Replacements in an antibody Fv modelled against a 4-fold beta flower domain-containing protein

The target was a 4-fold beta flower domain-containing protein from Alphaproteobacteria.

Target sequence: MDFFDKGGKATCYTPDGEHLYGWTGKPVGYFSDDRVYAFNGKLLGWFSDGWLYDRKNKPALFSSDASGGPTKPVLSVLPVKSVRSVRPIKSVRQVAHVRPVKSLSWSQYSSALYFQQ

Starting Fv, with heavy (HC) and light (LC) chains each numbered sequentially: VH: DVQLQESGPSLVKPSQTLSLTCSVTGDSITNKFLSWIRKFPGNRLEYMGYVWGKTSTYYNPSLKSRISITRDTSKNQYYLDLNSVTTEDTATYYCANLRKGYWGQGTLVTVSA VL: DIVLTQSPATLSVTPGNSVSLSCRASQSISDFLHWYQQKSHESPRLLIKYANTLQSGIPSRFSGSGSGTDFTLSINSVETEDFGMYFCQQSQEMPFTFGGGTKLEIK

The two are predicted to dock like this:
Amino acid sequence: MDFFDKGGKATCYTPDGEHLYGWTGKPVGYFSDDRVYAFNGKLLGWFSDGWLYDRKNKPALFSSDASGGPTKPVLSVLPVKSVRSVRPIKSVRQVAHVRPVKSLSWSQYSSALYFQQ
Amino acid sequence: DVQLQESGPSLVKPSQTLSLTCSVTGDSITNKFLSWIRKFPGNRLEYMGYVWGKTSTYYNPSLKSRISITRDTSKNQYYLDLNSVTTEDTATYYCANLRKGYWGQGTLVTVSA
Amino acid sequence: DIVLTQSPATLSVTPGNSVSLSCRASQSISDFLHWYQQKSHESPRLLIKYANTLQSGIPSRFSGSGSGTDFTLSINSVETEDFGMYFCQQSQEMPFTFGGGTKLEIK
């Protein structure tokens, strides 16, 4: 599953439905149930209906079949995926705060900066 | 404890649609990743596809337009439909959460005239 | 599709001895290799994720190694409960694929 930013640029993907990688092959995060985490254990937000939501529950990144978010842009051409690097050890996860009210406004982290919240 | 249980007919005729249910207890399916896998006679396993949340699906190209994977959150159930079956579709069918390593017990479906 | 080739097809062992099962991929799959046990009339049981990560509740006599194309499941001091089928599975890319299996049986 490939994910795109608000400009339609391919930003990250999951090969296994569990781990997230940048197109350079850098491991950037992972899923735990419907939550998204960085490897340092920080909560990044939520995944639902093809959308990666940020910590304020604003839509940041989307898959091509995503629904229920802002209007999706035209998608850019997919680059070739680089060889994936070895994943770091997963740190203890942050206790997730209550998921905020859903927003239809694009996240300020609609880019690779999603993984640096 | 989370449990997965497949159910459906054990015998289906060629050209018909095979329809199976995966019932989940012990957790909500609302935003979960669920796969269907089948095991043929002779122990060959085939990944059929997944559903993830409401709208995200993947289907193995070998099954193309014959396969549909859906869910009903009010019943906490997943569904597999496989159209236009042949005797080559005879297998034990599993639903599984591959992230957690949970598999159902499997259900044998025989396709025979 | 990525082909996983398991060897041997059948491995006969006396309880108390150690064994190694091989899984070889048709192309590099990095560490995206998982090991399952399946006993007769049971569902698959996940043993090892990502080549070498032992799953909770799995005895420490099980271990995994390898990366790229060559992977090994090792069982130290096989117990009678370990007899059954063993499968590898890759998650490098869709569709996920499985090996043909190794049957571990009593000698």
């Amino acid at each position: 599953m490939d994910f795109f930013d608000k400009g339609g640029k391919a930003t990250c993907y999951t090969p296994d439905g569990e781990h997230l990688y940048g197109w350079t092959g850098k491991p950037v995060g992972y899923f735990s149930d419907d939550r998204v985490y960085a490897f340092n254990g920080k909560l990044l937000g939520w995944f639902s209906d093809g959308w990666l939501y940020d910590r304020k529950n604003k839509p940041a990144l989307f898959s091509s079949d995503a629904s229920g978010g802002p209007t999706k842009p035209v998608l850019s051409v997919l680059p070739v995926k680089s060889v994936r690097s070895v994943r770091p050890i997963k740190s203890v996860r942050q206790v997730a705060h209550v998921r905020p009210v859903k927003s239809l406004s694009w996240s300020q982290y609609s880019s690779a900066l999603y993984f640096q919240q | 404890d989370v449990q997965l249980q497949e159910s459906g007919p054990s015998l289906v005729k060629p050209s018909q649609t095979l329809s199976l249910t995966c019932s989940v207890t012990g957790d909500s399916i609302t935003n979960k990743f669920l796969s269907w896998i089948r095991k043929f006679p002779g122990n060959r396993l085939e990944y059929m596809g997944y559903v993830w949340g409401k709208t995200s699906t993947y289907y193995n190209p070998s099954l193309k337009s014959r396969i549909s994977i859906t869910r009903d959150t009010s019943k906490n159930q997943y569904y597999l439909d496989l159209n236009s079956v042949t005797t080559e579709d005879t297998a034990t069918y599993y639903c599984a959460n591959l992230r957690k390593g949970y598999w159902g017990q499997g259900t044998l479906v025989t396709v025979s005239a | 599709d990525i082909v996983l080739t398991q060897s041997p097809a059948t491995l006969s062992v006396t309880p108390g001895n150690s064994v190694s099962l091989s899984c070889r991929a048709s192309q590099s799959i990095s560490d995206f290799l998982h090991w399952y046990q399946q006993k007769s009339h049971e569902s698959p049981r996940l043993l090892i994720k990502y080549a070498n990560t032992l799953q909770s509740g799995i005895p420490s006599r099980f271990s995994g190694s390898g990366s790229g194309t060559d992977f090994t499941l090792s069982i130290n001091s096989v117990e009678t409960e370990d007899f059954g089928m063993y499968f590898c599975q890759q998650s490098q890319e869709m569709p996920f694929t499985f090996g043909g299996g190794t049957k571990l049986e009593i000698k």

Nothing was measured in the laboratory, and all structures and effects on binding are computational predictions.

Round 1. HC N31D/LC Q92N greatly outperformed the starting design in silico and became the template, the best design so far and the basis for further replacements. The shorter LC Asn92 in CDR-L3 preserved the hydrogen bonds to target Arg84, and neighbouring LC Ser91 gained contact with target Asp16. In CDR-H1, HC Asp31 traded a hydrogen bond to target Asp34 for a close approach of like charges, normally unfavourable. The contacts did not explain so large a gain.

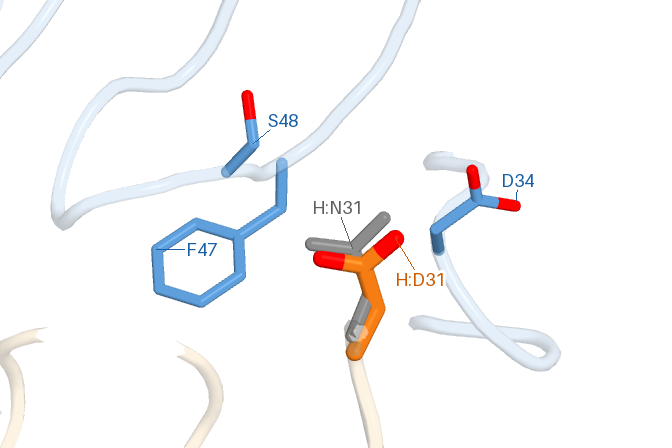
HC N31D near target Asp34, Phe47 and Ser48, with the old side chain gray, the new one orange and target residues blue. Here and below, any dashes link polar atoms that lie close in one sampled model; a bond that most other predictions lack is treated as absent in the text.

Round 2. HC W52I/LC Y50W was expected to hurt considerably and was discarded. HC Trp52 in CDR-H2 had covered target Met1, Thr14, Gly17, Phe31 and Phe47, whereas the smaller isoleucine reached only Met1 and Phe47. In CDR-L2, tryptophan lacked the hydroxyl of LC Tyr50 and lost its hydrogen bonds to target Asp16, Glu18 and His19. Either loss could have been responsible.

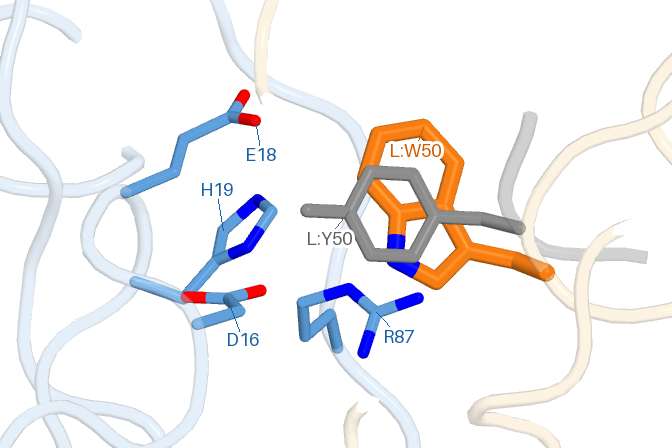
LC Y50W with target Asp16, Glu18, His19 and Arg87.

Round 3. HC T57L/LC D31S underperformed the template by a wide margin in silico. HC position 57 only grazed target Asp65 with either side chain. The likelier cause lay in CDR-L1, where neutral serine gave up the salt bridge between LC Asp31 and target Arg87. Neither replacement was kept.

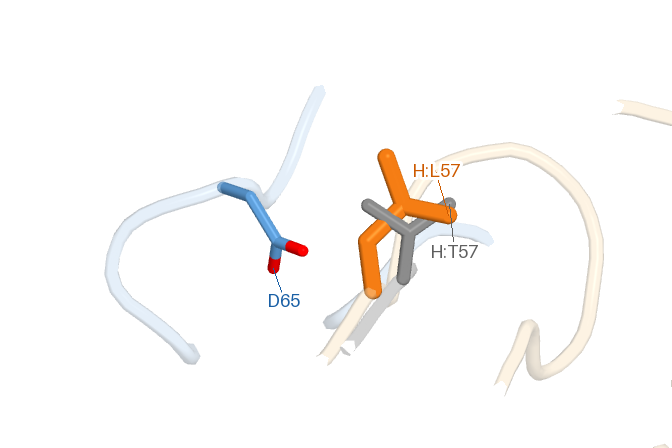
HC T57L beside target Asp65.

Round 4. With HC W52F/LC D31N, the design underperformed severely in silico, and the template stood. The complex could not be modelled reliably, so the new contacts were unknown. Phenylalanine offered less surface than HC Trp52 to the largely hydrophobic target patch, and asparagine lacked the charge that had paired with target Arg87.

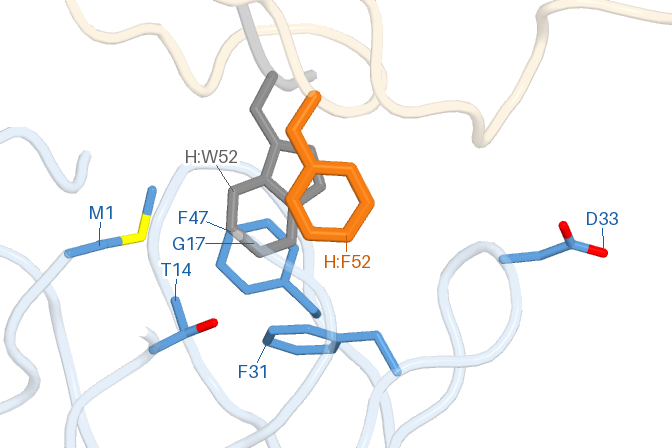
HC W52F with target Met1, Thr14, Gly17, Phe31, Asp33 and Phe47.

Round 5. HC T55P/LC F32Y was predicted to hurt substantially and was rejected. LC Tyr32 retained the ring contacts with target Pro15, Asp16, Tyr21 and Arg84, and added hydrogen bonds to Tyr21 and Arg87. HC Pro55 lost the faint contacts threonine had made around target Asp49 and Asp65. Proline may have strained CDR-H2, but the contacts, which on balance increased, gave no clear explanation.

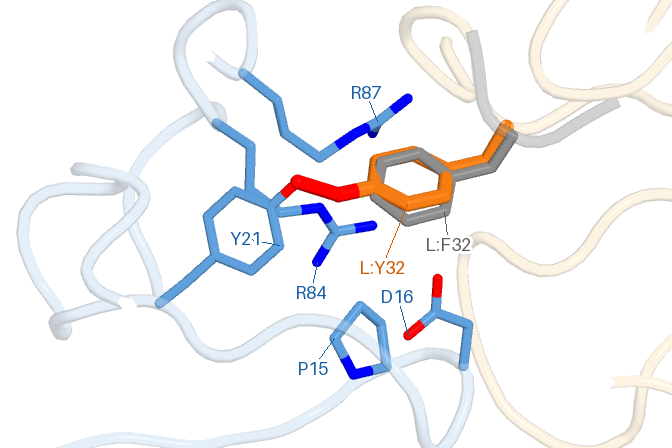
LC F32Y among target Pro15, Asp16, Tyr21, Arg84 and Arg87.

Round 6. HC S56T/LC N92Y also underperformed heavily in silico and was dropped. HC Thr56 settled against target Met1, which serine had only brushed. LC Tyr92 kept the backbone hydrogen bond to target Arg84 but substituted ring contact for the side-chain bond, while LC Phe32 and Ser91 lost touch with target Asp16. The bulky ring may have disturbed this part of the interface.

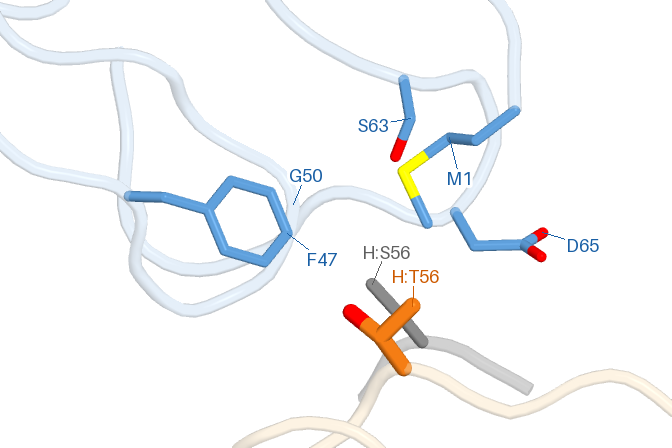
HC S56T with target Met1, Phe47, Gly50, Ser63 and Asp65.

Round 7. For LC D31T/F96Y, a large loss of binding was expected, and the template was retained. LC Phe96 had rested against target Asp16, and tyrosine instead hydrogen-bonded to the backbone of target Pro15 and Asp16. Uncharged LC Thr31 hardly reached target Arg87. The new bonds apparently did not make up for the missing salt bridge.

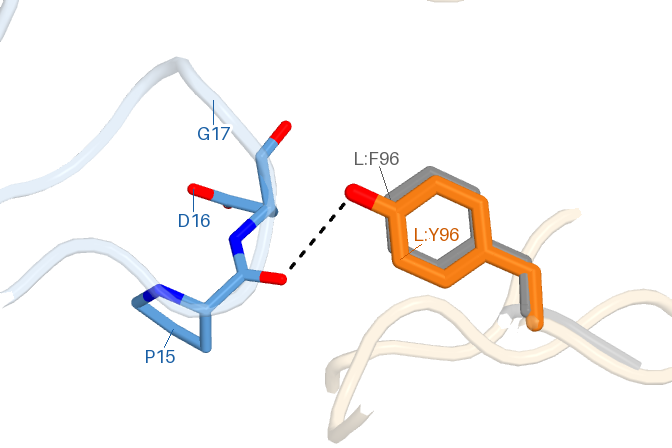
LC F96Y beside target Pro15, Asp16 and Gly17.

Round 8. HC W52R/LC S30N/LC N92Y markedly underperformed in silico and was not carried forward. HC Arg52 hydrogen-bonded to the backbone of target Gly17 and still met Phe31 and Phe47, but lost Met1 and Thr14. HC Arg99 in CDR-H3 gave up its own bond to Gly17 and gained a salt bridge to target Glu18. LC Asn30 remained peripheral, and LC Tyr92 made no hydrogen bond to target Arg84. A flexible, charged side chain was probably a poor substitute for the broad tryptophan ring.

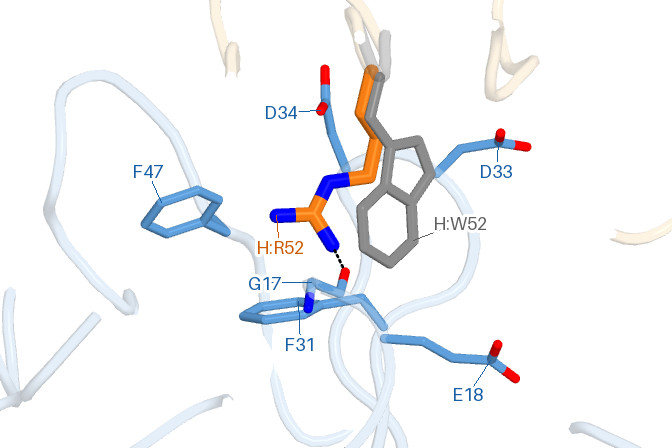
HC W52R, with the old binder laid onto the new pose, near target Gly17, Glu18, Phe31, Asp33, Asp34 and Phe47.

Round 9. LC S30D/N92D was expected to hurt, and the template was unchanged. Both aspartates formed salt bridges with target Arg84, but the hydrogen bonds of LC Asn92 disappeared, as did the contact of HC Trp52 with target Thr14. Crowding carboxylates beside LC Asp31 may have cost more in repulsion and desolvation than the pairing returned.

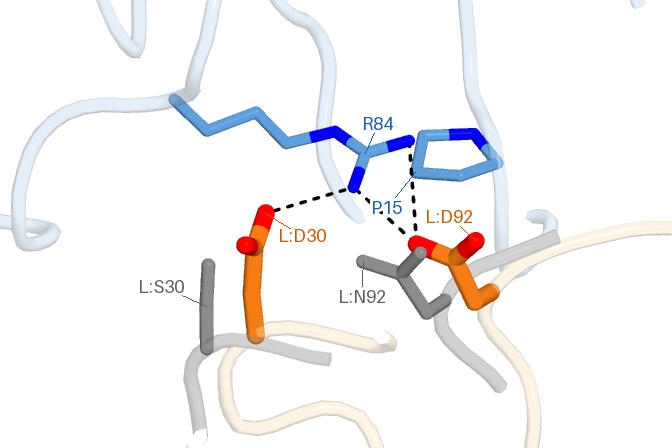
LC N92D and S30D with target Pro15 and Arg84.

Round 10. LC S30N/S91V outperformed the template in silico and replaced it. LC Val91 contacted target Asp16 as serine had, and LC Asn30 lay loosely beside target Val83 and Arg84. Elsewhere, HC Ser56 gained a hydrogen bond to target Asp65. Valine may have filled its space more snugly, although its effect was not isolated.

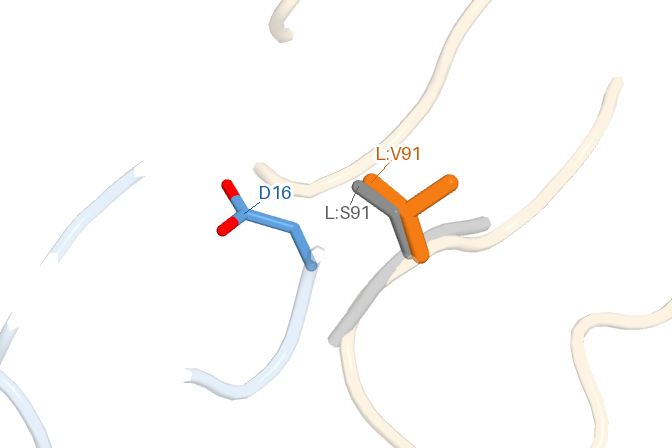
LC S91V beside target Asp16.

Round 11. HC S56R/LC N92D was predicted to hurt badly and was set aside. HC Arg56 lost the serine hydrogen bond to target Asp65 and lay against target Met1 without forming a salt bridge. LC Asp92 kept the backbone bond to target Arg84 and paired with its charge. Arginine may have been too long for its site, or the LC carboxylate again unfavourable.

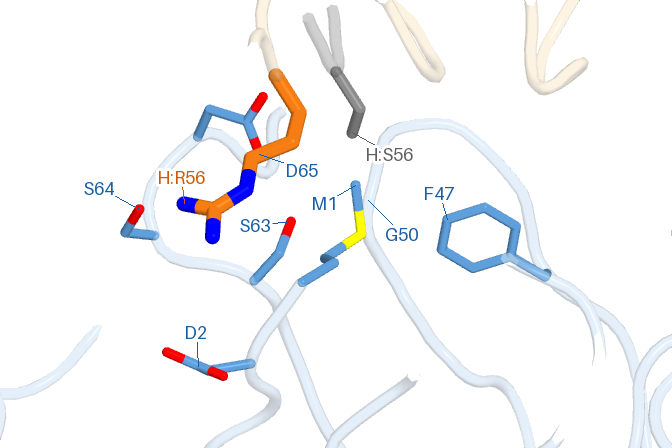
HC S56R with target Met1, Asp2, Phe47, Gly50, Ser63, Ser64 and Asp65.

Round 12. HC F33L/L34W/S56V was expected to help and became the new template. HC Leu33 preserved the contact with target Gly17, and HC position 34 stayed clear of the target. HC Val56 exchanged the hydrogen bond to target Asp65 for close contact with Met1 and Asp65, plausibly suiting the methionine's nonpolar side chain. HC Lys32 also gained a salt bridge to target Asp33, and HC Thr55 a hydrogen bond to target Ser67. No single replacement could be credited.

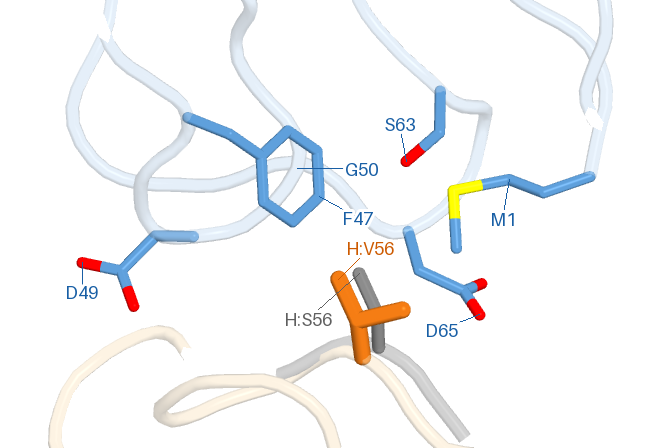
HC S56V with target Met1, Phe47, Asp49, Gly50, Ser63 and Asp65.

Round 13. HC K32S/HC T55K/LC E93F underperformed in silico and was discarded. HC Ser32 lost the salt bridge to target Asp33. HC Lys55 merely skimmed target Asp49, forfeiting threonine's hydrogen bonds to the Asp65 backbone and Ser67. LC Phe93 lost a marginal contact with target Pro15. The polar losses probably outweighed a new backbone hydrogen bond between HC Asp31 and target Asp34.

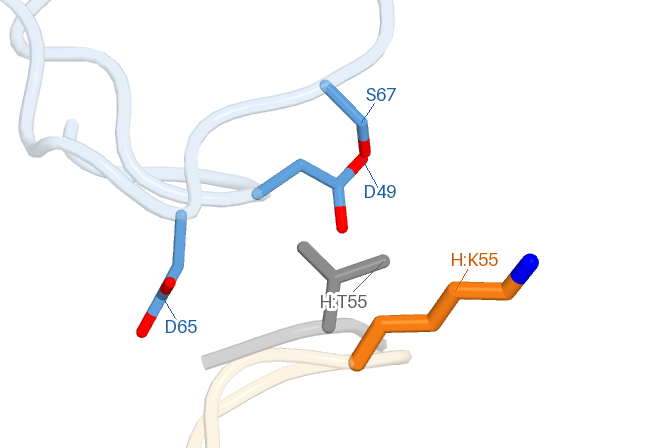
HC T55K near target Asp49, Asp65 and Ser67.

Round 14. The combination HC D31N/T55I/K100G was likewise expected to hurt, leaving the template in place. Restoring HC Asn31 removed the like-charge approaches to target Asp34 and Asp49. However, HC Gly100 lost lysine's salt bridge to target Asp33, and HC Ile55 substituted nonpolar contact with target Asp49 and Ala66 for threonine's hydrogen bonds. These losses may have masked any relief from repulsion.

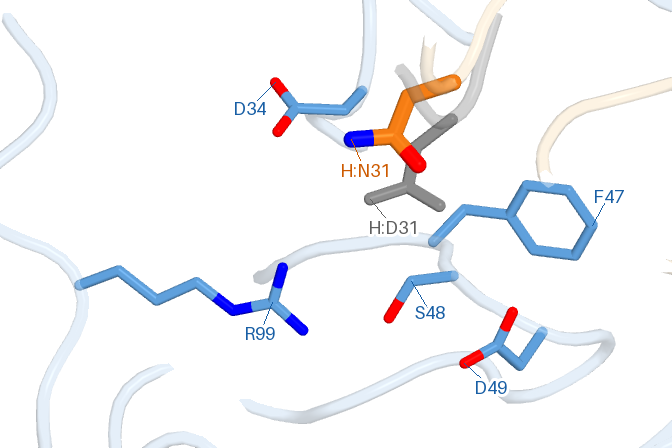
HC D31N with target Asp34, Phe47, Ser48, Asp49 and Arg99.

Round 15. HC Y50S/LC D31E strongly underperformed in silico and was rejected. LC Glu31 maintained the salt bridge to target Arg87, and HC Tyr50 had only grazed target Met1. Nevertheless, HC Lys32 and Arg99 lost their polar bonds to target Asp33, and HC Thr55 its bond to Ser67. The tyrosine may have supported the HC loops, or the longer glutamate may have shifted the fit.

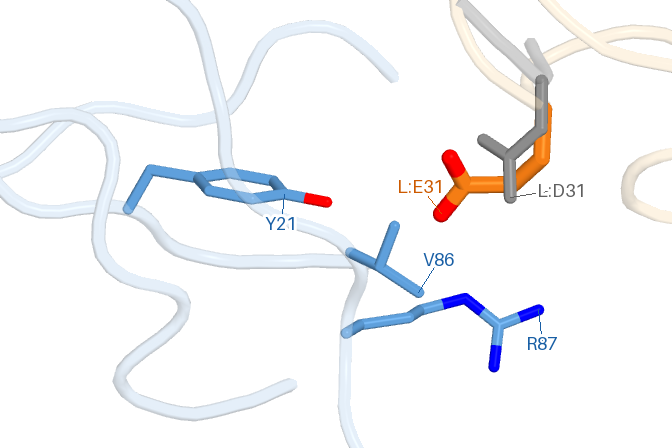
LC D31E near target Tyr21, Val86 and Arg87.

Round 16. LC D31N/Y50F/N92K was expected to hurt severely and was not adopted. No dependable binding geometry emerged. The replacements removed the charge facing target Arg87 and the hydroxyl facing target Asp16, Glu18 and His19, and put a positive charge where LC Asn92 had met target Arg84. Any of these could have contributed.

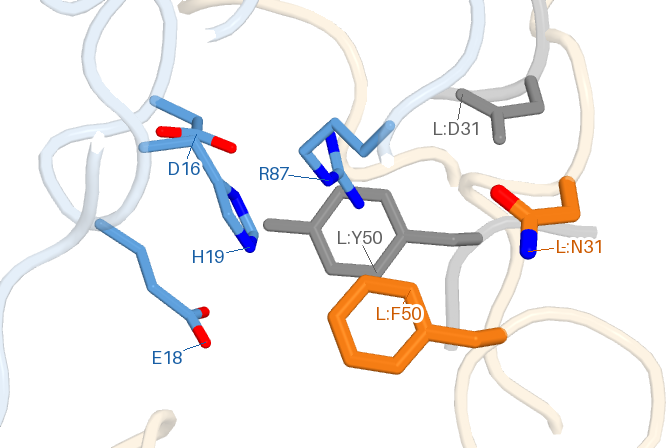
LC Y50F and D31N with target Asp16, Glu18, His19 and Arg87.

Round 17. HC W52A/HC R99L/LC F32Q underperformed drastically in silico, so the template remained. The placement of the Fv was again uncertain. The aromatic surfaces of HC Trp52 and LC Phe32 were gone, and leucine could not reproduce the side-chain hydrogen bonding of HC Arg99, which had engaged the backbone of target Gly17 and Asp33. Their separate costs were unresolved.

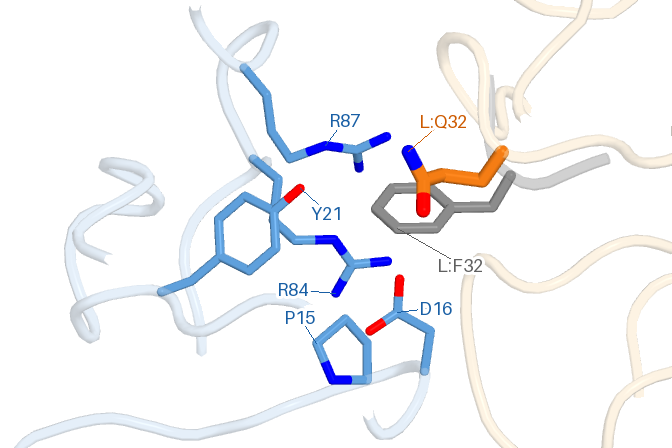
LC F32Q with target Pro15, Asp16, Tyr21, Arg84 and Arg87.

Round 18. HC V56L/LC N30S/LC N92D was predicted to hurt and was not kept. The larger HC Leu56 additionally reached target Phe47 and Gly50, but neighbouring HC Lys54 and Thr55 lost hydrogen bonds to target Asp49 and Asp65, suggesting that CDR-H2 had been displaced. LC Ser30 stayed peripheral, and LC Asp92 exchanged hydrogen bonds to target Arg84 for a salt bridge.

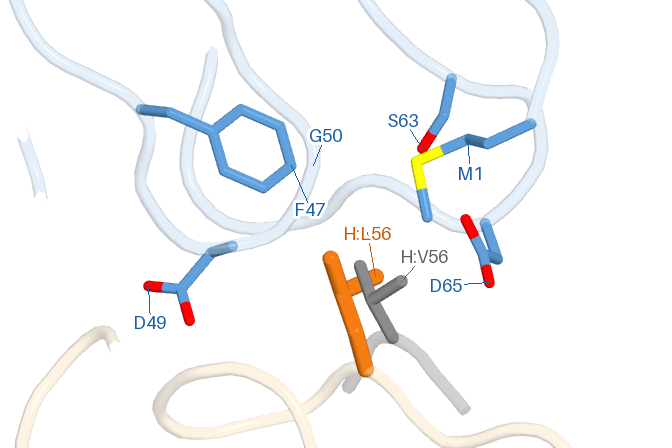
HC V56L with target Met1, Phe47, Asp49, Gly50, Ser63 and Asp65.

The best design overall came from round 12 and carried HC N31D/F33L/L34W/S56V and LC S30N/S91V/Q92N. It far outperformed the starting Fv in silico, and its interface was predicted with confidence.

Final sequence: VH: DVQLQESGPSLVKPSQTLSLTCSVTGDSITDKLWSWIRKFPGNRLEYMGYVWGKTVTYYNPSLKSRISITRDTSKNQYYLDLNSVTTEDTATYYCANLRKGYWGQGTLVTVSA VL: DIVLTQSPATLSVTPGNSVSLSCRASQSINDFLHWYQQKSHESPRLLIKYANTLQSGIPSRFSGSGSGTDFTLSINSVETEDFGMYFCQQVNEMPFTFGGGTKLEIK

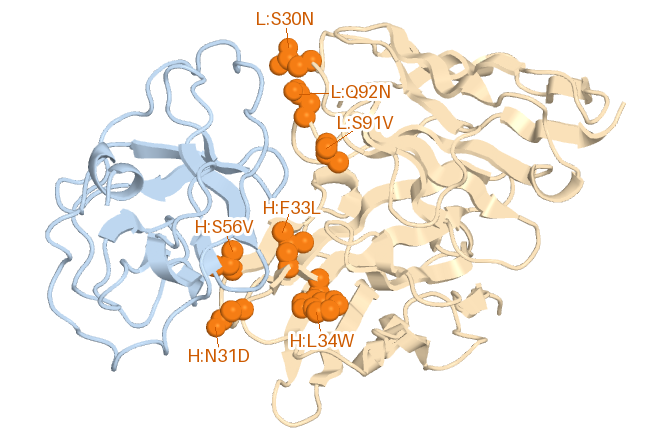
The final complex, with the target pale blue, the binder pale orange and side chains differing from the start shown as orange spheres.

Because replacements were always combined, the preferences at single positions remained inferences. On the HC, the predictions favoured a broad aromatic ring, Trp52, over target Met1, Gly17, Phe31 and Phe47, with a compact nonpolar Val56 and a hydrogen-bonding Thr55 near target Asp65. They also favoured basic HC Lys32, Arg99 and Lys100 around target Asp33. On the LC, they favoured the short acid Asp31 opposite target Arg87, the Tyr50 hydroxyl beside target Asp16, Glu18 and His19, and a small neutral amide, Asn92, at target Arg84. Nonpolar LC Phe32, Val91 and Phe96 bordered target Asp16, and LC Lys49 paired with target Glu18 in the final model.

The predictions argued against replacing HC Trp52 or LC Asp31, lengthening HC Val56, or placing charged or bulky residues at LC position 92. Extra hydrogen bonds or salt bridges were not enough in themselves, and the designs that advanced combined largely conservative changes at the interface with these central contacts intact.